# A nanobody against the strands and loops of a UPF0213 protein

A site that mixes exposed backbone, small hydrophobic side chains and carboxylates poses an awkward chemical problem: a binder has to cover the greasy patches while replacing the hydrogen bonds that the polar groups make with water. The target here, the bacterial UPF0213 protein EH105704_02_02120, presents such a surface.

Target sequence: MNCWFLYLIRTADNRLYTGITTDTQRRLLQHQAGKGARALRGKGELTMVFTEKIGERSLALRIEYRIKQLPKQEKERLVAGEVALTDLFADLPAPAIRND

Starting nanobody: EVQLVESGGGVVQPGGSLRLSCAASGFTFSDYAMYWYRQAAGIERELIASITYKGRTQYVDSVKGRFTISRDNSENTMYLQMNSLRAEDTGLYYCAKTANPRAGGFYVNASEFDVWGQGTLVTVSS

Modelled complex:
Amino acid sequence: MNCWFLYLIRTADNRLYTGITTDTQRRLLQHQAGKGARALRGKGELTMVFTEKIGERSLALRIEYRIKQLPKQEKERLVAGEVALTDLFADLPAPAIRND
Amino acid sequence: EVQLVESGGGVVQPGGSLRLSCAASGFTFSDYAMYWYRQAAGIERELIASITYKGRTQYVDSVKGRFTISRDNSENTMYLQMNSLRAEDTGLYYCAKTANPRAGGFYVNASEFDVWGQGTLVTVSS
């Protein structure tokens, strides 16, 4: 079973991009090479500043959608650990975020 | 050279306490989230606690209320205070950091850790 992660990438101009993947290292390299999301092309150095194991793809997609809607300030709180991912999704049916 | 060195492990009776240290060098310690893992014989390493670069803490359920993670940025050191120790806490305790500064997450992909310590052994037995 593939395990999906939520991630946030910081661009050189200090914007945050939200995505999901099964391999955070490979996905970052794809983005840096200009072979990933169009929004990240030409944005300079990319830094992965948040990763969280989610599990199943369907849950990861729902979480990605919700995180993409957050204002940057709330994404920054997530990166800093001021809010936990589970605080943002208490109203979802329970597949649990698991300790690896 | 980037290094993490754990210390403070030992043998303790059930119910006892230990304080572990993780001394960091070769990087700007205050910019990084830090993590404690443990490994009992015959099983994979397990995350037990983290502390963010801003000092906020998170724990797995099995150690909540018994363990306290902290950091002293002036001494480039992270700590794990372990109270009410149990036999199942026996194992090799490692500290780790992720490759990128000012980054977060609790259940981080294991591939994100670029530096691990060598570990310090904790044995809880009567």

All structures and binding effects are computed, and none is measured. Numbering runs sequentially along each chain, without an antibody scheme. Each mutant is made from and compared with the reference, the best design so far, which is initially the starting nanobody.

## CDR3 along the target strands

The first mutant combines F106H, N109L and E112T. The F106 backbone hydrogen-bonds to target E52, N109 touches target F5 and bonds to T24, and E112 rests against target T51. Predicted affinity is far lower, and the complex cannot be modelled reliably. Leucine cannot make asparagine's side-chain hydrogen bonds, but any of these mutations could be responsible.

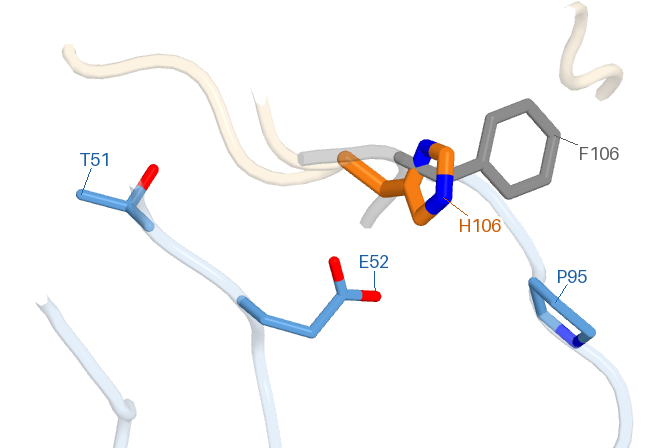
F106H beside target T51, E52 and P95, with the old side chain gray, the new one orange and target residues blue. Dashes in these pictures mark polar contacts in a single prediction; the discussion ignores those that don't recur across predictions.

Next, T52K is paired with Y107V. In CDR2, T52 touches target A80 and G81 and bonds to the A80 backbone; Y107 lies against target E52 and I97, its backbone bonding to E52 and K53. This is a much poorer predicted binder, with no dependable placement. Crowding by lysine and loss of the aromatic ring are both plausible causes.

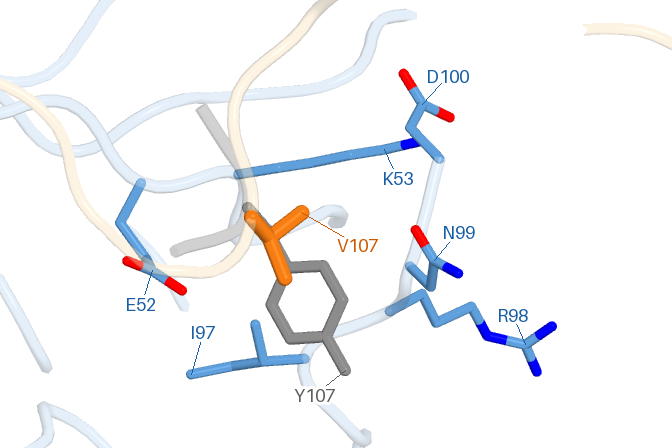
Y107V laid onto the reference pose, near target E52, K53 and I97.

F106R and Y107L replace adjacent aromatics whose backbones bond to target E52 and, for Y107, target K53. Predicted affinity falls steeply, and the binding geometry becomes uncertain. Backbone bonds could in principle survive these mutations, so the rings may help to position the loop.

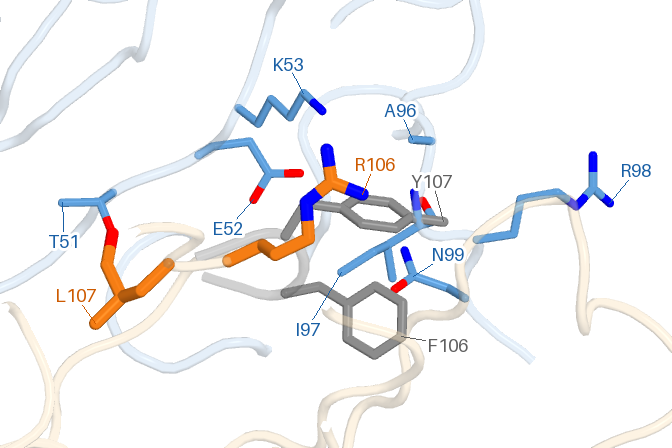
F106R and Y107L with target T51, E52, K53 and I97.

Another mutant carries R56H, G104V and F106T. R56 bonds to the backbone of target E82, G104 makes backbone-to-backbone bonds with target V49, T51 and V79, and F106 bonds to target E52. The result is a far poorer predicted binder whose contacts cannot be trusted. Valine may not fit where glycine approaches so closely, although it is not tested alone.

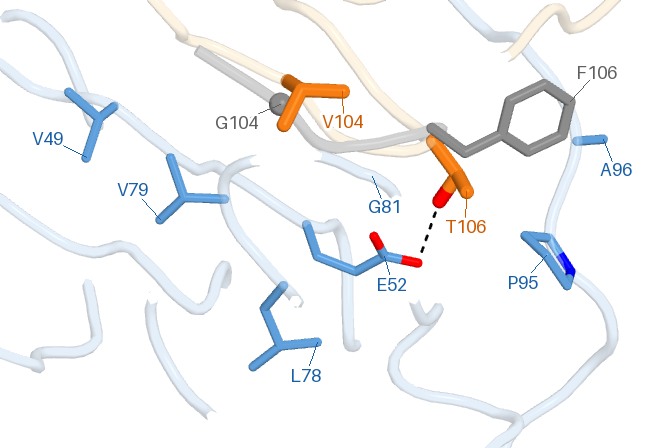
G104V and F106T among target V49, E52, V79 and P95.

G104I changes only that glycine, held between target V49 and T51 in the strand and V79 in the helix. Predicted affinity is again much lower, and no convincing complex forms in the model. A branched side chain probably blocks the close backbone approach or disfavors a turn that glycine allows.

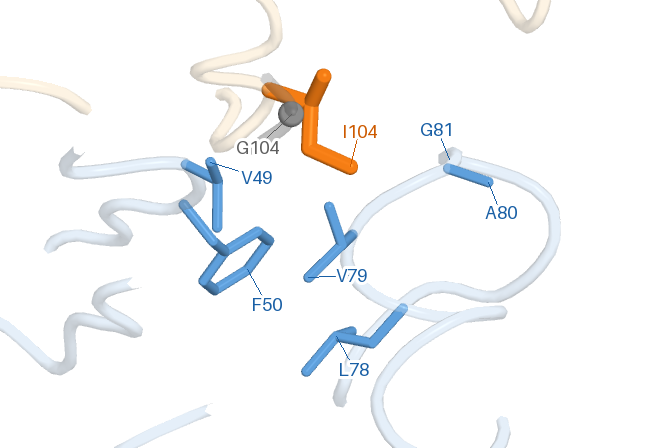
G104I beside target V49, F50 and V79.

R56D, P101F and Y107T alter the contact with target E82, a proline with no steady partner, and the tyrosine on target E52 and I97. The mutant is a much poorer predicted binder and cannot be placed with confidence. Aspartate may repel target E82, while either CDR3 mutation could disturb the loop.

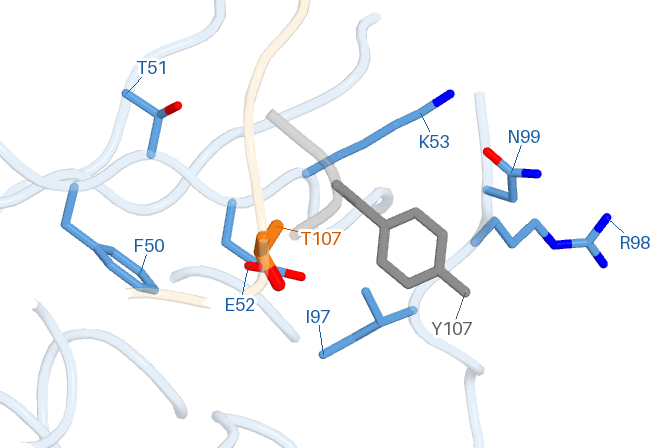
Y107T laid onto the reference pose, alongside target E52, K53 and I97.

## CDR2 at the helix end, and the flanks of CDR3

T52A, still on the starting design, trims the threonine that touches target A80 and G81 and bonds to the A80 backbone. Predicted affinity is higher, and this becomes the reference. Alanine keeps only the G81 contact; K54 gains packing against target E82, and Y107 leaves target I97. These contacts do not readily explain the gain.

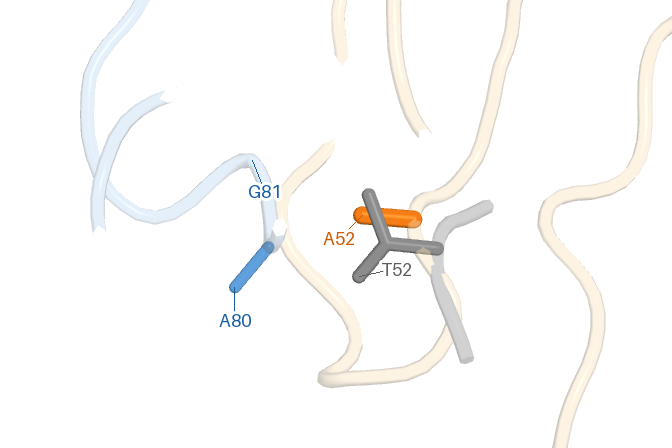
T52A next to target A80 and G81.

R56Y and N109S come next. In this reference, R56 lies on target G81 and E82 and forms a salt bridge with D87, while N109 touches target F5. The pair makes a better predicted binder, and both are carried forward. Y56 covers target G81 and E82 without the salt bridge. S109 keeps target F5, bonds to T24 and D100, and reaches T51 through its backbone. Binder A110 and S111 gain bonds to target D100 and T24 respectively, as E112 loses its bonds to target T24 and T51. Serine may let this stretch settle closer, but its share cannot be separated from the tyrosine's.

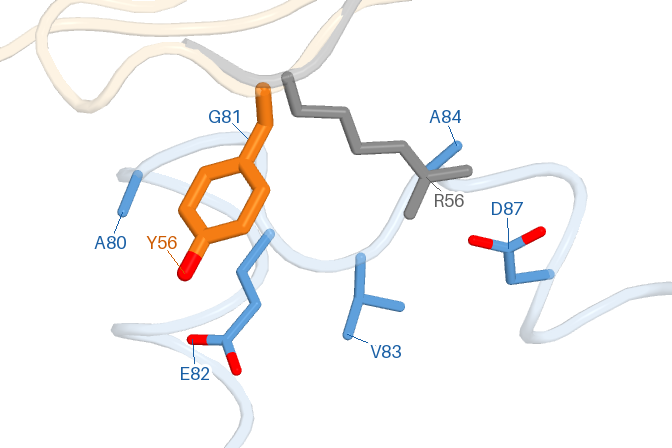
R56Y near target G81, E82 and D87.

A52T, K54R and Q58R all fall in CDR2, where A52 grazes target A80 and G81, K54 touches target A80, and Q58 touches target A84. Predicted affinity is essentially unchanged, so the reference stays. T52 regains its bond to target A80, R54 keeps lysine's contact, and R58 adds a salt bridge to target E52. Lost contacts from S109 and S111 to target T24 may offset these gains.

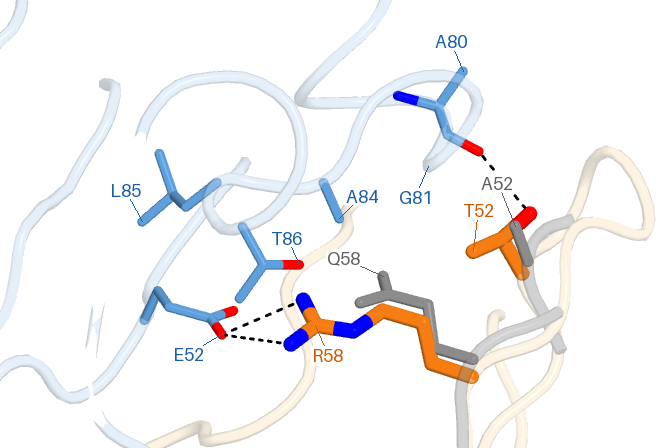
Q58R and A52T with target E52, A80, G81 and A84.

A52T and Q58R, at the same positions by target A80 and A84, are now combined with T98L, at a CDR3 residue with no steady target contact. This is a better predicted binder and becomes the reference. The bond to target A80 and the salt bridge to E52 appear again, although G104 loses its bond to target V79 and K54 leaves A80. L98 gains no steady partner. It may support the loop from within, or keeping K54 may matter; the comparison cannot distinguish these.

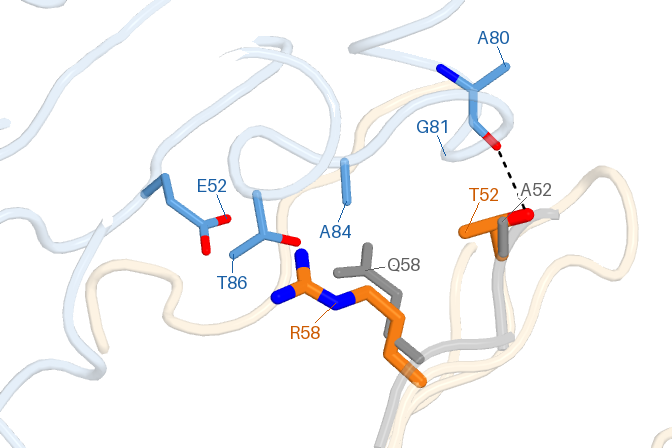
Q58R and A52T near target E52, A80, A84 and T86.

## The strand surface around target E52

A103L and E112L put leucines where alanine touches target V49 and glutamate lies against target M48 and T51. Predicted affinity is lower. L103 spreads over target M48, V49 and F50, but L112 only brushes T51. N100 loses its hold on target T47 and M48, and Y53 leaves target A80, suggesting that the added packing costs contacts elsewhere.

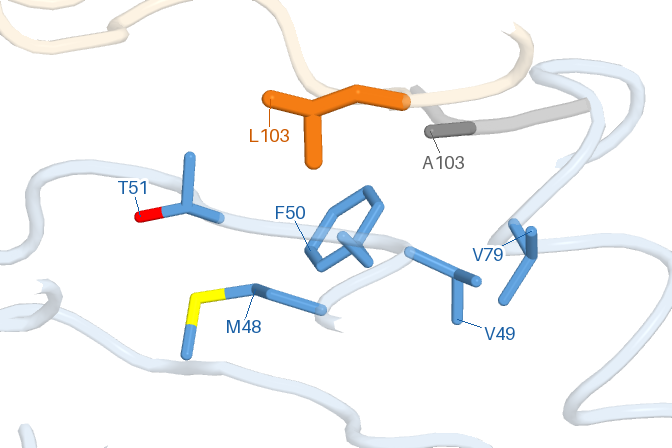
A103L against target M48, V49 and F50.

The next mutant has N100L, R102N and Y107V. N100 touches target T47 and bonds to the M48 backbone, R102 skims target V49 and V79, and Y107 now lies against target E52, K53 and P95. It is a far poorer predicted binder. L100 loses the hydrogen bond, and V107 keeps its backbone bond to target K53 but leaves E52. Either loss could matter, and new framework contacts with target I97 and N99 evidently do not compensate.

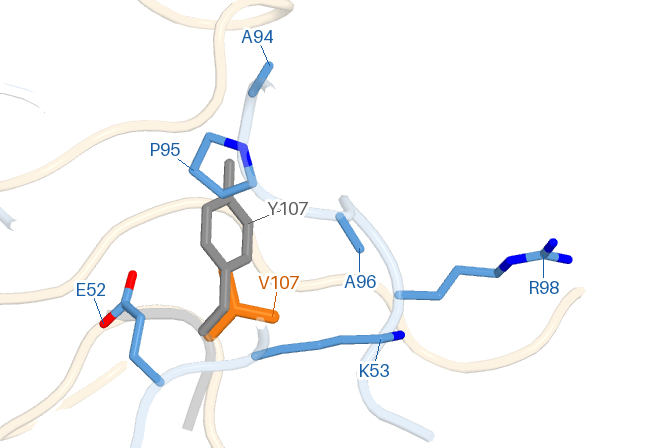
Y107V beside target E52, K53, P95 and A96.

F106N and V108Y change a residue whose backbone bonds to target E52 and one lightly touching target F5 and T51. Predicted affinity drops sharply. The nanobody shifts: N106 bonds to target T51 and E52, Y108 finds no lasting partner, and Y107 loses its backbone bond to target K53. The new arrangement probably compromises pairing along the strand.

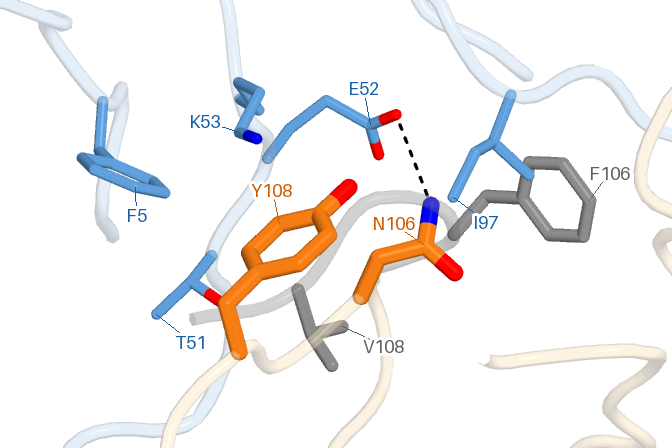
F106N and V108Y with target F5, T51, E52 and I97.

F106N alone isolates the phenylalanine, with its backbone bond to target E52. This too is a much poorer predicted binder. N106 keeps that bond and adds another to E52, but R58 loses its salt bridge there and its contact with target A84. Asparagine may compete for the carboxylate, or the ring may be needed to shape the loop.

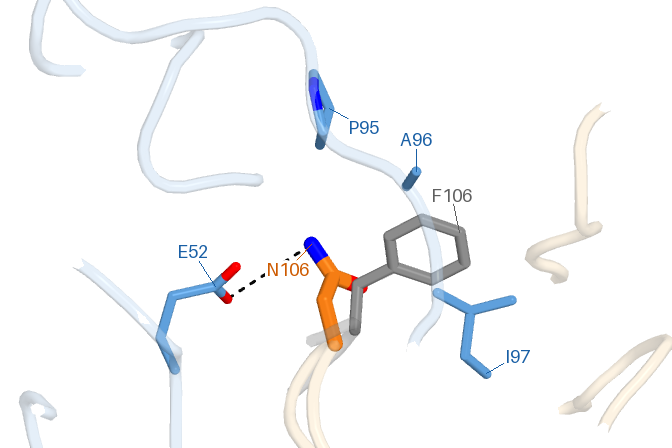
F106N near target E52, P95 and I97.

A103M lengthens the alanine that sits on target V49. Predicted affinity stays about level, and the mutation is not kept. Methionine reaches across target M48 to T51, while N100 loses packing on target T47 and E112 on T51. A flexible side chain seems to fit here, but largely trades one contact for another.

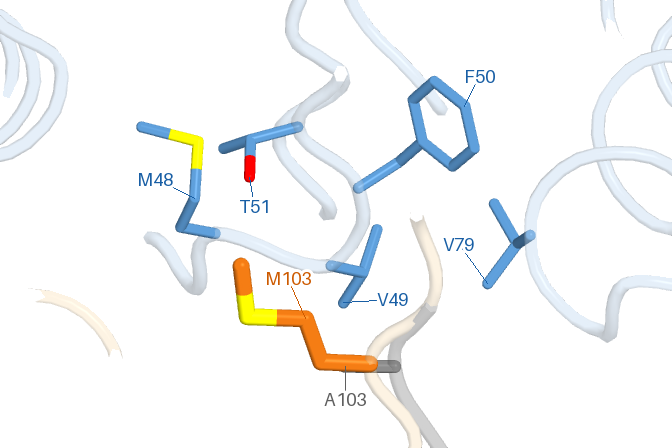
A103M over target M48, V49, F50 and T51.

N100P, A103G and G105I alter the residues on target T47 and M48, on V49, and loosely alongside F50 to E52, respectively. Predicted affinity is far lower, with no reliable model of the complex. Proline removes hydrogen-bond donors, glycine removes a methyl contact and isoleucine adds bulk near the strand; any could contribute.

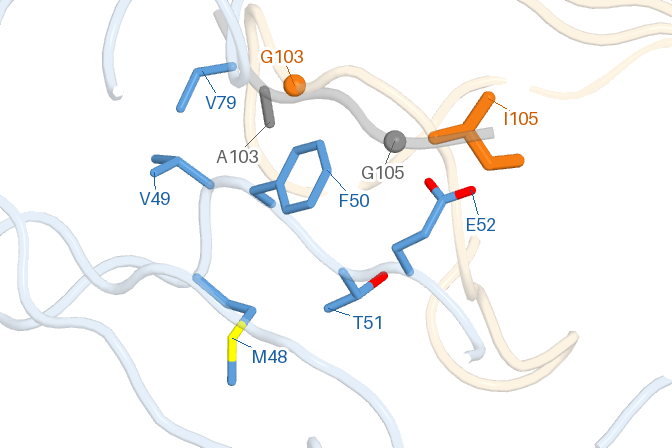
G105I and A103G laid onto the reference pose, along target V49, F50, T51 and E52.

Y53L, F106Y and Y107I change the aromatics that meet target A80, target E52, and target E52, K53 and P95, respectively. A much poorer predicted binder results, and its position is unresolved. Lost ring packing is a plausible cause, and the added hydroxyl at 106 cannot be judged separately.

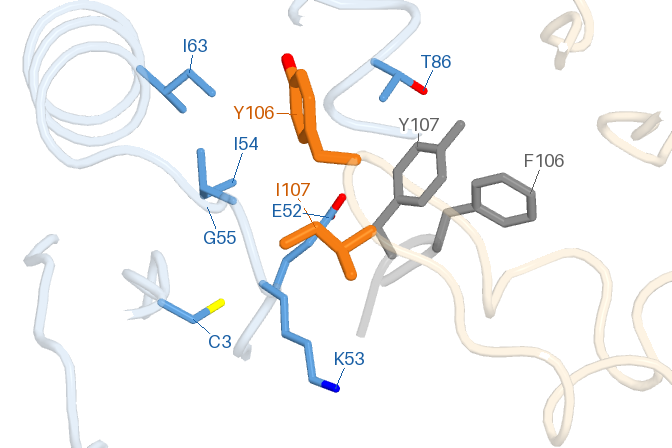
Y107I and F106Y near target E52, K53 and I54.

R58Y and E112M replace the arginine that pairs with target E52 and touches A84, and the glutamate on target M48 and T51. Predicted affinity is much lower, and no trustworthy arrangement emerges. Tyrosine cannot supply the salt bridge, though the methionine may also be costly.

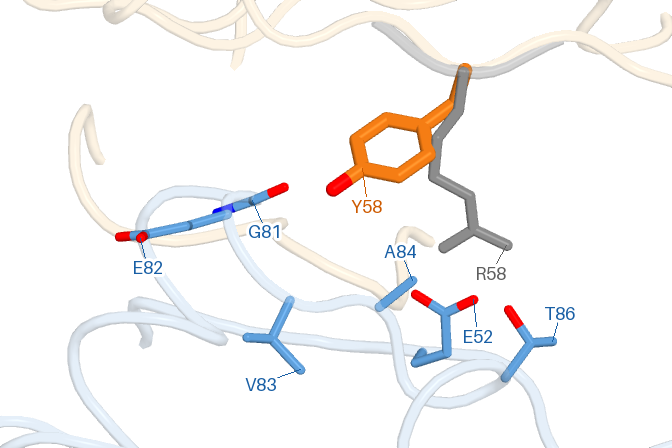
R58Y laid onto the reference pose, by target E52, E82 and A84.

## What the surface asks of a binder

The best design is the reference established by A52T, Q58R and T98L. With threonine restored at 52, it differs from the start by R56Y, Q58R, T98L and N109S. It is a far better predicted binder than the start, with a confidently modelled interface.

Final sequence: EVQLVESGGGVVQPGGSLRLSCAASGFTFSDYAMYWYRQAAGIERELIASITYKGYTRYVDSVKGRFTISRDNSENTMYLQMNSLRAEDTGLYYCAKLANPRAGGFYVSASEFDVWGQGTLVTVSS

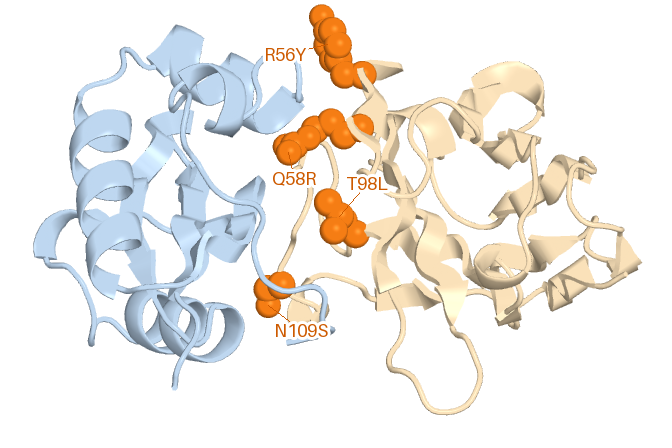
The final complex, with the target pale blue, the binder pale orange and side chains that differ from the start as orange spheres.

The predictions favor a CDR3 whose backbone follows the target strand from V49 to K53. Glycine at binder position 104 and phenylalanine at 106 have the clearest support, from single mutations. Tyrosine at 107 and a hydrogen-bonding asparagine at 100 also look worth keeping, though they are changed only in combinations. Alanine suffices at 103.

Around this core, the favored combinations place tyrosine at 56 against target G81 and E82, arginine at 58 by target E52, a small hydroxyl side chain at 109 by target T24, and leucine at 98 without a direct contact. Position 52 accepts alanine or threonine.

The predictions argue against bulk at 104, asparagine at 106 and, less directly, stripping the other aromatics or the charges at 58 and 112. On this surface, extra local contacts need not raise predicted affinity when neighboring ones are lost.